Substitutions in an antibody Fv against an AsnC/Lrp domain protein

The site posed a mixed chemical problem: arginines and glutamates lay around a glycine-rich loop, so a binder had to accommodate both signs of charge, exposed backbone and small hydrophobic patches. The target was a bacterial transcription regulator AsnC/Lrp ligand binding domain-containing protein. All structures and binding effects described here were computed, not measured.

Target sequence: MKAYVLIHVRPGSVPEVVRNLRRVGGILEANMTFGPYDVVAVVETTDVNRLGPLVAGEIQPIPGVLDTLTCLVVDPI

Starting Fv: VH: DVQLVESGGGLVQPGGSLRLSCTVSGISIKRLDITWVRQAPGKGLEYIGYILALGSTDYADSVKGRFTISKDTSKNTVYLQMNSLRAEDTAVYYCARYDIDTRGLDLWGQGTLVTVSS VL: DIQMTQSPSTLSASVGDRVTITCQSSQNIKGGYRLSWYQQKPGKAPKLLIYWAKLLQSGVPSRFSGSGSGTEFTLTISSLQPDDFATYYCAGGWSPPGSTFGQGTKLEIK

The two are predicted to dock like this:
């Protein structure tokens, strides 16, 4: 099951946050974005209950991360 | 099923070089984090280094500068290039999947033996 | 670097016994999220048993349990079975997938 983690980043910290995300195990994509969030990470999990600890334990502690919003990909059928 | 298979082990003289392969089936290595772990005969497990899905690498101090991890996505294979080999590098070498859900090594290959002996 | 110290190095026990193996880390492992336990039989690759210090990997019997926090962690087998005689390793890691293994505990039949 795939999720998009939308990340708000402290001004001036986006390159550092992207670099640090790319050193986190389990990250499939990590890109700077234009829009209401500054970085989007893509992760994949077999259990939705693992997403909270992944985000809180691996992403939120990265210096420069202000907050995150996690969007679960679901099958429309 | 996802499977990891190591190969390329053998006998090599001190100062020599050897390249190990970790061939993956059942999933693309673009989606995997792979860790190398070794075990000297009669000894415990020792972390060697890793390569992440996005390509970042890191190494244990004992092998840094001598070992290099790379991958070839077209062959779905991770490589461990070992240079300047020493007797203390004699071990069974495993590749293993790092799983972010468990934060552990949840899938291991069978291992390949490297013997460094004059 | 985190160092992991396991005790005892060897443990002799009988089928049906309750055994406990201890692992101590040189640094605080917050929440135990990066503390795992592995079982290895001779000639075989290690197998993940416990993750997040206390959660059982799929297919692991409920007689195995993990506990602990901070710097001290334990693996307990509540009633030994013949299949449980093996070597056990704890591992603590930093992000990403680097791990430091304990030196191992060999569990032998008495």
């Amino acid at each position: 099951m795939k999720a998009y983690v939308l990340i708000h980043v402290r001004p001036g910290s986006v390159p550092e946050v992207v670099r640090n995300l790319r050193r986190v195990g389990g990250i499939l994509e990590a890109n700077m974005t234009f829009g209401p969030y500054d970085v989007v990470a893509v992760v994949e999990t077999t259990d939705v209950n693992r997403l909270g600890p992944l985000v809180a334990g691996e992403i939120q502690p990265i210096p420069g991360v202000l907050d995150t919003l996690t969007c679960l990909v679901v099958d429309p059928i | 099923d996802v499977q990891l298979v190591e190969s390329g082990g053998g006998l090599v003289q001190p100062g020599g070089s050897l390249r190990l392969s970790c061939t993956v089936s059942g999933i693309s290595i673009k989606r995997l984090d792979i860790t190398w772990v070794r075990q000297a005969p009669g000894k415990g497990l020792e972390y060697i280094g890793y390569i992440l899905a996005l390509g970042s690498t890191d190494y244990a101090d004992s092998v840094k500068g001598r070992f290099t991890i790379s991958k070839d996505t077209s062959k779905n294979t991770v490589y461990l290039q070992m240079n300047s080999l020493r007797a203390e590098d004699t071990a069974v070498y495993y590749c293993a999947r790092y799983d972010i859900d468990t934060r552990g090594l949840d899938l291991w290959g069978q291992g390949t033996l490297v013997t460094v002996s004059s | 670097d985190i160092q992991m110290t396991q005790s005892p190095s060897t443990l002799s026990a009988s089928v049906g016994d309750r055994v406990t193996i201890t692992c101590q880390s040189s640094q605080n492992i917050k929440g135990g999220y990066r503390l795992s336990w592995y079982q290895q039989k001779p000639g075989k690759a290690p197998k993940l048993l416990i993750y997040w210090a206390k959660l059982l990997q799929s297919g692991v019997p409920s007689r195995f349990s993990g506990s602990g926090s901070g710097t001290e962690f334990t693996l307990t087998i509540s009633s030994l079975q013949p299949d449980d005689f093996a070597t056990y390793y704890c591992a603590g890691g930093w992000s990403p997938p680097g791990s430091t293994f304990g030196q191992g505990t060999k569990l032998e039949i008495k």

Numbering ran sequentially along each chain, without an antibody scheme. Binder residues are marked VH or VL, and unmarked three-letter residues belong to the target. Each variant was built on and compared with the reference, the best design up to that point.

The first variant combined VH K30S in CDR-H1 with VL G31N in CDR-L1. Neither original residue had a stable target contact. The variant's affinity was estimated to be close to that of the reference, which was kept. The replacements made no lasting contact either, which probably explained the indifference.

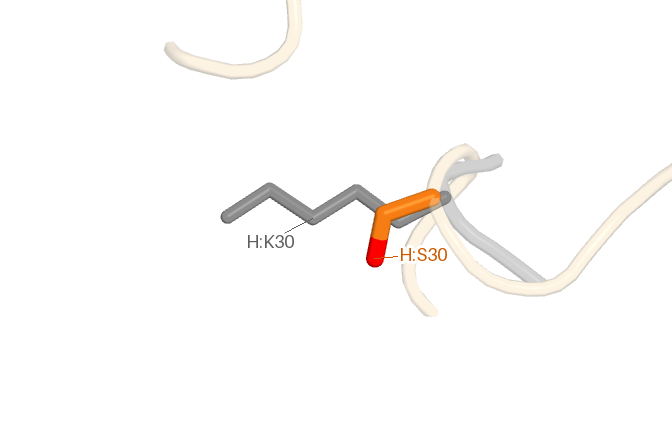
VH K30S, with the old side chain gray and the new one orange; target residues, blue in close-ups, were too distant to draw. The close-ups each come from a single predicted structure, whose polar contacts are dashed; some don't hold up in repeat predictions, and the text doesn't count them.

VH S56E, VH Y98F and VL P96G came next. In CDR-H2, VH Ser56 hydrogen-bonded to the Arg22 backbone; in CDR-H3, VH Tyr98 rested on Gly25; and in CDR-L3, VL Pro96 grazed Arg23 and Gly25. Predicted affinity was logged as improved, and the variant became the reference. VH Glu56 lay against Arg22 and Arg23 and formed a salt bridge with Arg23, while the other positions kept their contacts. Charge pairing was the likeliest contributor, though it was not isolated.

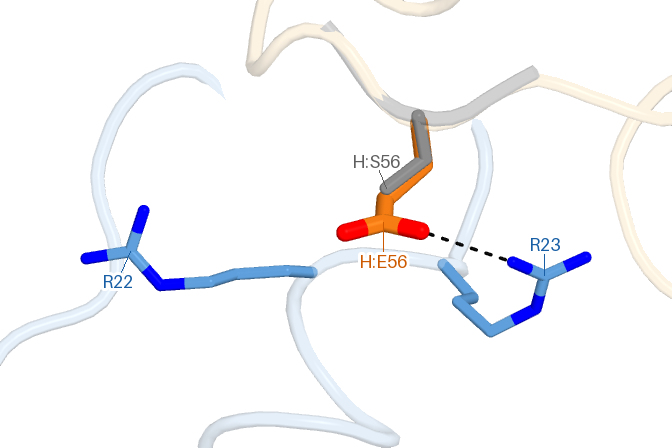
VH S56E beside target Arg22 and Arg23.

VH E56S and VL G96P restored the starting residues in place of the glutamate paired with Arg23 and the glycine skimming Arg23 and Gly25. Per the model, the pair probably impaired recognition of the target, and it was dropped. VH Ser56 recovered its bond to the Arg22 backbone but could not supply the salt bridge. Because VH Phe98 remained, the comparison pointed to a benefit from VH Glu56, VL Gly96 or both.

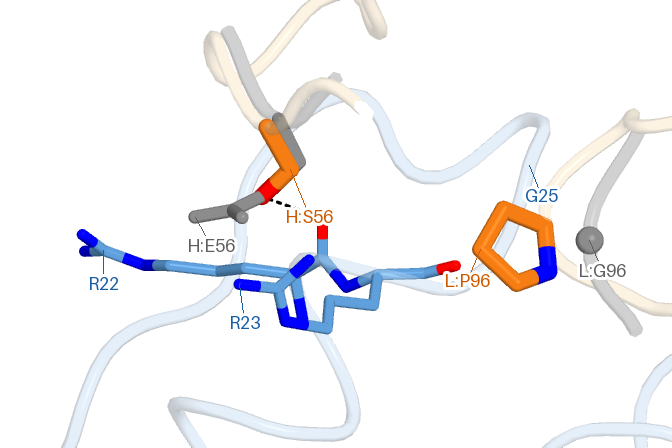
VH E56S and VL G96P with target Arg22, Arg23 and Gly25.

VL G98T replaced a CDR-L3 glycine that had no persistent target contact. The model said it strengthened the interface, so it was carried forward. The threonine also stayed clear of the target, leaving the gain unexplained by contacts. A branched residue may have steadied the loop.

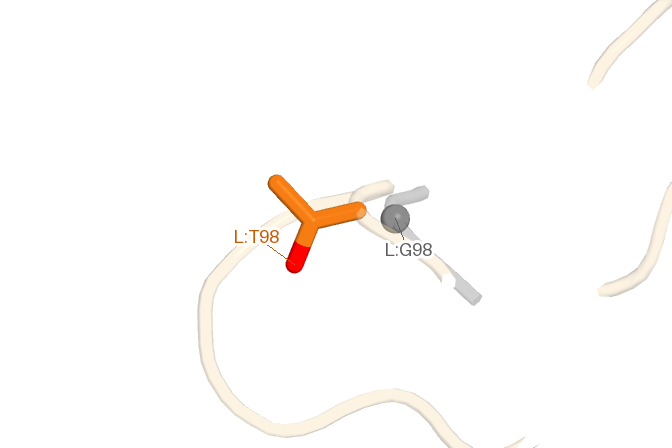
VL G98T, with no target residue near enough to draw.

VL Y33H, L55K and P97T spanned the light-chain CDRs. VL Tyr33 packed against and hydrogen-bonded with Gly57 and Glu58, VL Leu55 brushed Arg50, and VL Pro97 sat on Gly25. This variant's affinity was estimated to be lower than that of the reference, and it was set aside. The histidine only grazed Pro53, the lysine found no partner, and the threonine hardly reached Gly25. VL Gly96 gained a backbone bond to Arg23, but VH Leu54 lost its hydrogen bond to Arg22 and VH Glu56 its salt bridge there. The cost seemed spread over both chains.

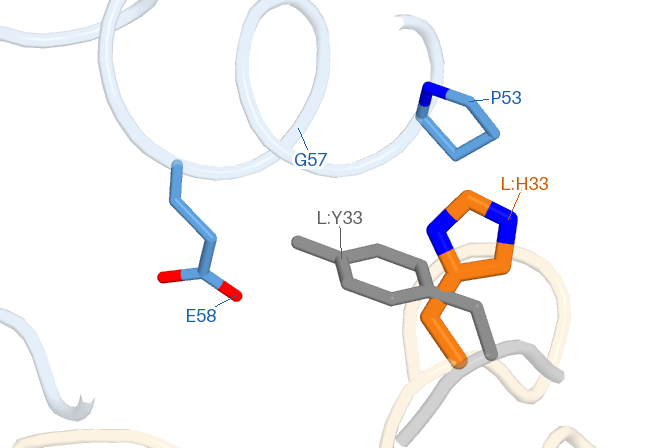
VL Y33H near target Pro53, Gly57 and Glu58.

VH A53I was paired with VL G31D. VH Ala53 in CDR-H2 only just reached Ile27 and Leu28, and VL Gly31 had no regular partner. The logged prediction was improved affinity, and both substitutions entered the reference. VH Ile53 packed against Gly26, Ile27 and Leu28, and VL Tyr33 picked up Pro53, while VL Asp31 stayed off the target. The larger hydrophobic side chain plausibly filled space that alanine had left open, although the aspartate could also have contributed.

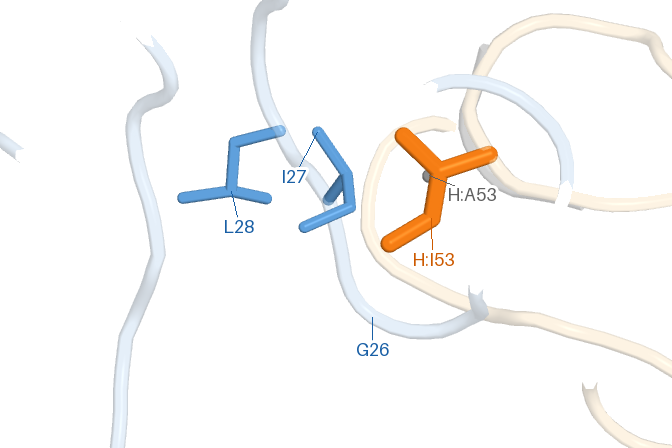
VH A53I with target Gly26, Ile27 and Leu28.

VL G96D and P97E put adjacent acids into CDR-L3. The old residues lightly touched Arg23 and Val24, with VL Gly96 also near Glu58 and VL Pro97 near Gly25. By the model's account, recognition was probably severely impaired, and the reference stood. Neither acid found a partner, VL Asp31 came close to the like-charged Glu58, and VH Arg103 lost its bonds to the Val24 and Gly25 backbone. The salt bridge from VH Glu56 to Arg22 also went. Excess negative charge or an altered loop shape may have shifted the pose.

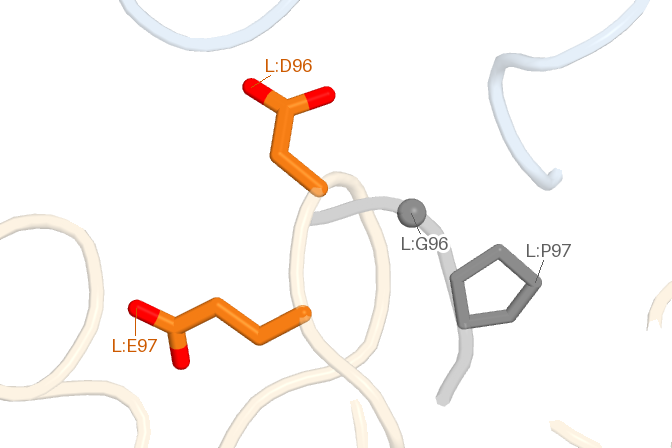
VL G96D and P97E, with the old binder laid onto the new pose and no target residue close enough to draw.

The next variant carried VH G55D in CDR-H2 and VL Y51D in the framework. Neither old residue held a consistent contact in the reference, although VL Tyr51 had touched Arg50 in the starting design. The model indicated a stronger interface, and this became the reference. VL Asp51 formed a salt bridge with Arg50 and the VH Asp101 backbone gained a bond to it, while VL Trp52 stopped packing there. Since VH Asp55 engaged nothing, better pairing of Arg50 was the more likely explanation.

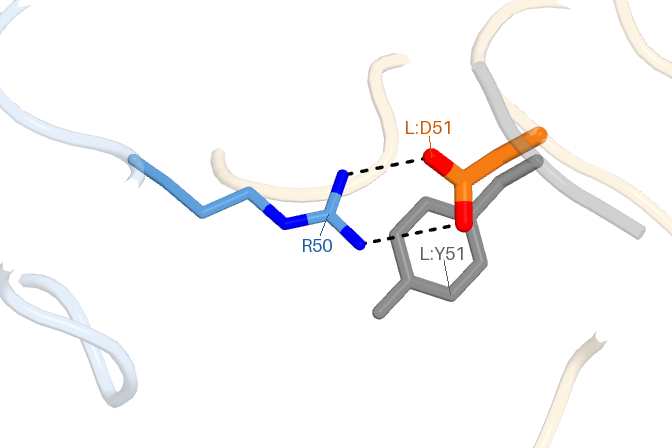
VL Y51D beside target Arg50.

VL Y33F removed the hydroxyl from a CDR-L1 ring that now simply leaned on Glu58. Estimated affinity was close to that of the reference, so tyrosine stayed. VL Phe33 packed against Gly57 and Glu58. VL Trp52 gained packing on Arg50 and Leu54 as CDR-H3 gave some up there. The hydroxyl appeared dispensable in this setting.

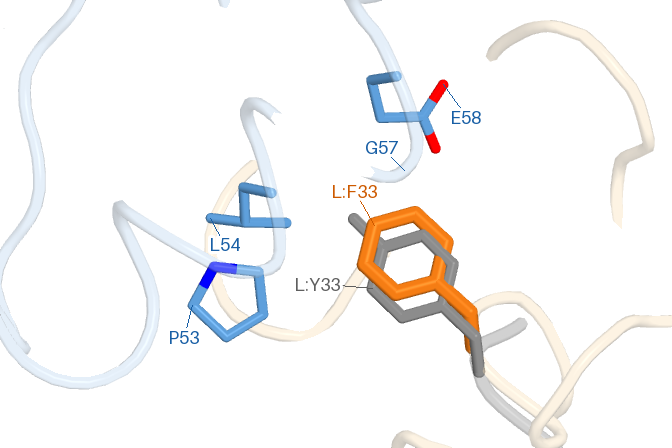
VL Y33F among target Pro53, Leu54, Gly57 and Glu58.

VH E56D and VL G96A shortened the acid bridging Arg22 and Arg23 and added a methyl to the glycine brushing Arg23, Val24 and Glu58. Computed affinity was logged as worsened, and neither was kept. VH Asp56 paired only with Arg23, VL Ala96 had no stable contact, and the backbone bond from VH Thr57 to Arg23 disappeared. Aspartate was perhaps too short to span the arginines, but the alanine's share was unresolved.

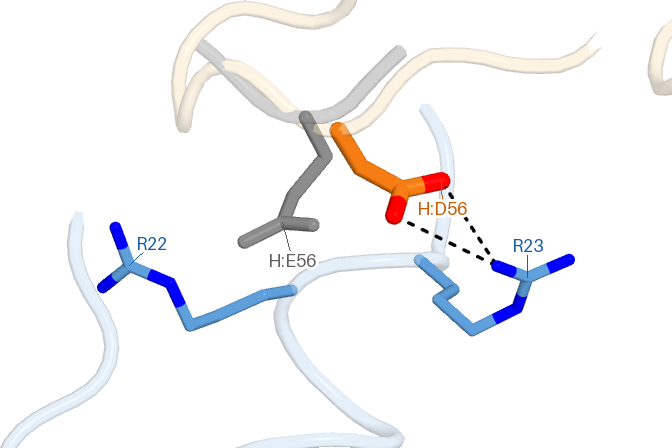
VH E56D with target Arg22 and Arg23.

VH L52W was tried with VL L55F and G96P. VH Leu52 in CDR-H2 lay against Arg23, VL Leu55 grazed Arg50, and VL Gly96 skimmed Arg23, Val24 and Glu58. Per the model, the combination probably impaired recognition greatly, and it was discarded. VH Trp52 covered Arg23, Val24 and Gly25, while the VL replacements made only glancing contact. VH Ile100 lost its packing on Val43, and VH Asp101 its packing on Arg50, suggesting that added bulk or stiffness had disturbed the fit of CDR-H3.

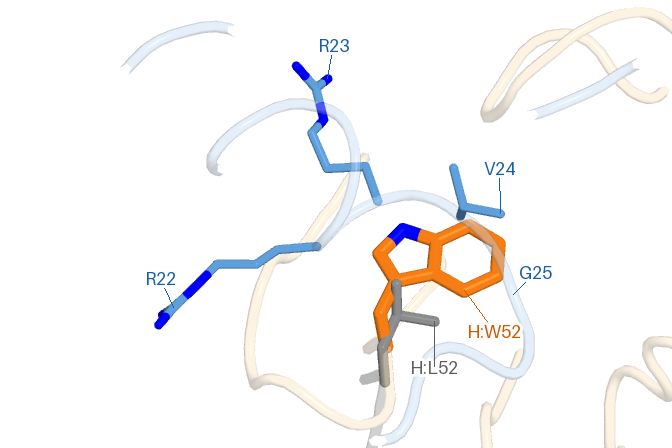
VH L52W beside target Arg22, Arg23, Val24 and Gly25.

VH D101F and VL D51S changed the acids around Arg50. VH Asp101 in CDR-H3 hydrogen-bonded to Thr45, Thr46 and, through its backbone, Arg50, while VL Asp51 formed the salt bridge. The model said the interface was much weaker, so the acids stayed. VH Phe101 lay against Asp47 and Arg50 without those hydrogen bonds, and VL Ser51 had no partner. Aromatic packing apparently could not replace the combined polar network.

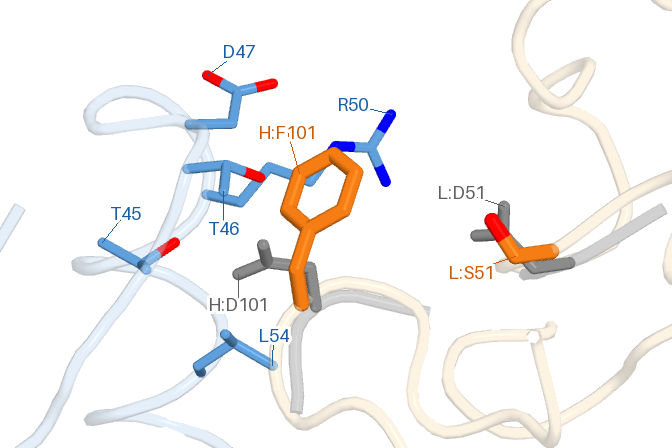
VH D101F and VL D51S with target Thr45, Thr46, Asp47, Arg50 and Leu54.

VH E56S, VL D51Y and VL G96P were all reversions. They replaced, respectively, the partner of Arg22 and Arg23, the partner of Arg50, and the glycine near Arg23, Val24 and Glu58. Affinity was estimated to be far below that of the reference, which was retained. VH Ser56 hydrogen-bonded to the Arg22 backbone, VL Tyr51 bonded to Arg50, and VL Pro96 grazed Arg23. VH Leu54 and VH Thr57 lost their backbone bonds to the target. Neutral hydrogen bonds seemed poor substitutes for the salt bridges, with the proline a possible further cost.

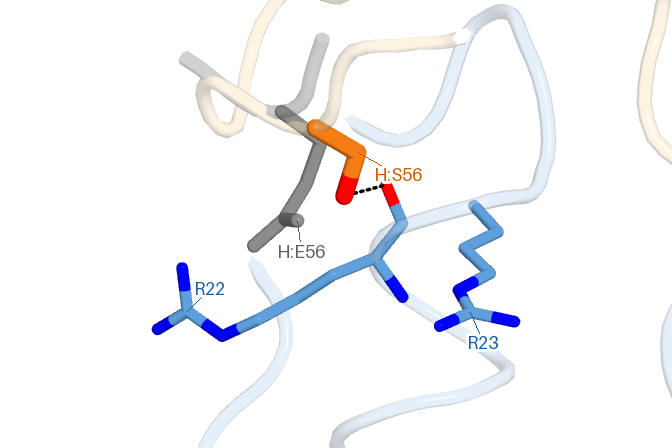
VH E56S near target Arg22 and Arg23.

VH L54Q was combined with VL P97L. VH Leu54 in CDR-H2 nestled against Arg22, Ile27, Leu28 and Glu29, and VL Pro97 rested on Gly25. Predicted affinity was logged as sharply worsened, and the variant was dropped. VH Gln54 still touched Arg22 and bonded to the Ile27 and Leu28 backbone, but gave up the broader packing. VL Leu97 left Gly25, and nearby polar contacts to Arg22, Arg23 and Val24 were lost. The new hydrogen bonds probably did not repay the looser fit.

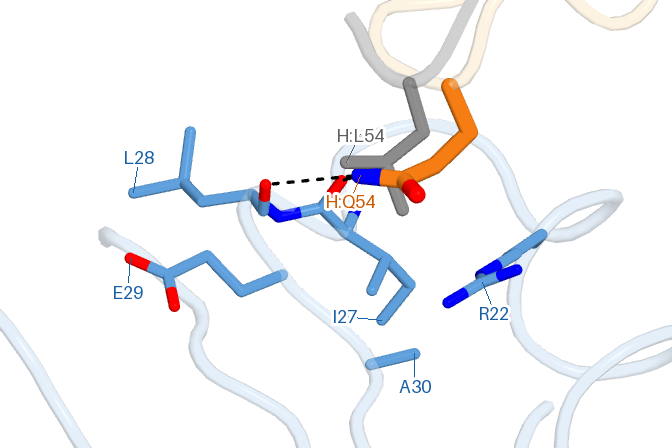
VH L54Q with target Arg22, Ile27, Leu28, Glu29 and Ala30.

VH D101Q and VL G96A altered the aspartate bonded to Thr45, Thr46 and Arg50 and the glycine brushing Arg23, Val24 and Glu58. According to the model, recognition probably suffered badly, and the reference was unchanged. VH Gln101 kept a bond to Thr45 and packing on Thr45 and Arg50, but lost the bonds to Thr46 and Arg50. VL Ala96 grazed Arg23, and CDR-H2 lost polar contacts to Arg22 and Arg23. A longer, neutral amide likely fitted the threonines less well, though the alanine could have shared the blame.

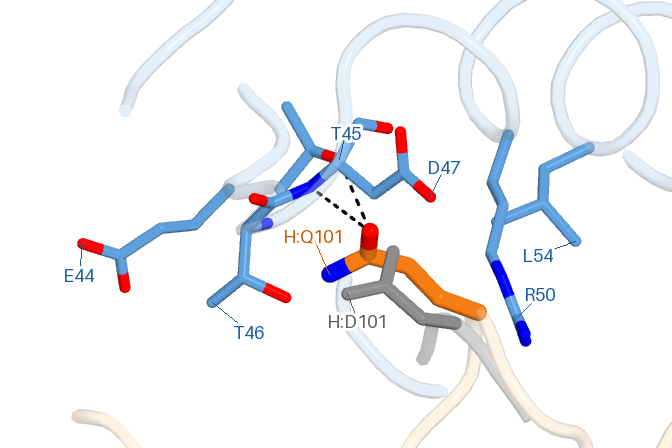
VH D101Q among target Glu44, Thr45, Thr46, Asp47, Arg50 and Leu54.

VH R31K exchanged the CDR-H1 arginine that formed a salt bridge with Glu44. The model said the interface was left about as strong, and arginine was retained. VH Lys31 made the same salt bridge, suggesting that either positive side chain could serve.

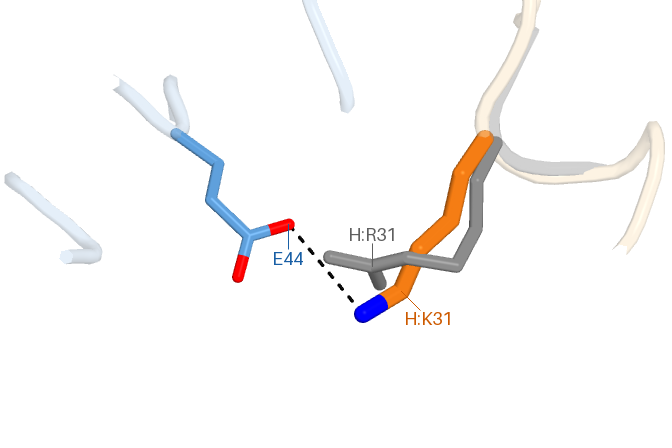
VH R31K beside target Glu44.

The best design overall carried VH A53I, G55D, S56E and Y98F with VL G31D, Y51D, P96G and G98T. It was predicted to bind far better than the starting Fv, and its interface was modelled with confidence.

Final Fv: VH: DVQLVESGGGLVQPGGSLRLSCTVSGISIKRLDITWVRQAPGKGLEYIGYILILDETDYADSVKGRFTISKDTSKNTVYLQMNSLRAEDTAVYYCARFDIDTRGLDLWGQGTLVTVSS VL: DIQMTQSPSTLSASVGDRVTITCQSSQNIKDGYRLSWYQQKPGKAPKLLIDWAKLLQSGVPSRFSGSGSGTEFTLTISSLQPDDFATYYCAGGWSGPTSTFGQGTKLEIK

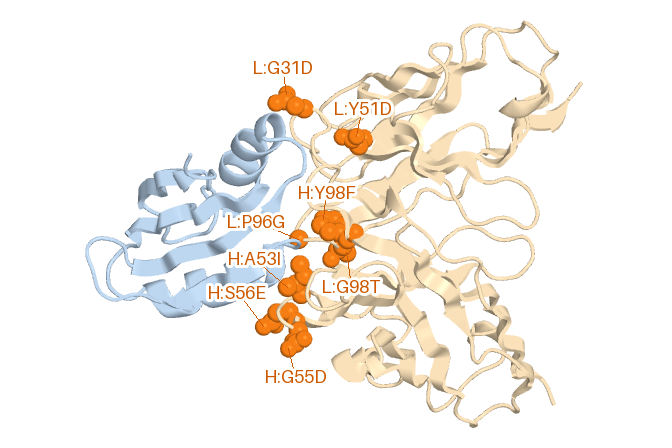
The final complex, with the target pale blue, the binder pale orange and side chains that differ from the start as orange spheres.

Taken together, the predictions favored acids facing the target's arginines: a long glutamate at VH 56 for Arg22 and Arg23, and an aspartate at VL 51 for Arg50. They also favored a short acid at VH 101 for Thr45 and Thr46, and aliphatic side chains at VH 53 and 54 against the stretch from Gly26 to Glu29. Arginine or lysine served at VH 31, and tyrosine or phenylalanine at VL 33. CDR-L3 fared best with VL Gly96, VL Pro97 and VL Thr98 despite little direct contact. Other contacts persisted but went untested: VH Arg103 and VL Arg34 paired with Glu58, VH Asp33 bonded to the Gly26 backbone, and VH Ile100 packed against Gly26 and Leu54.

The predictions disfavored variants that shortened the acid at VH 56, neutralized the acids at the interface, put tryptophan at VH 52, glutamine at VH 54 or histidine at VL 33, or added unpartnered acids to CDR-L3. Most of these substitutions arrived with others, so their individual effects remained inferences.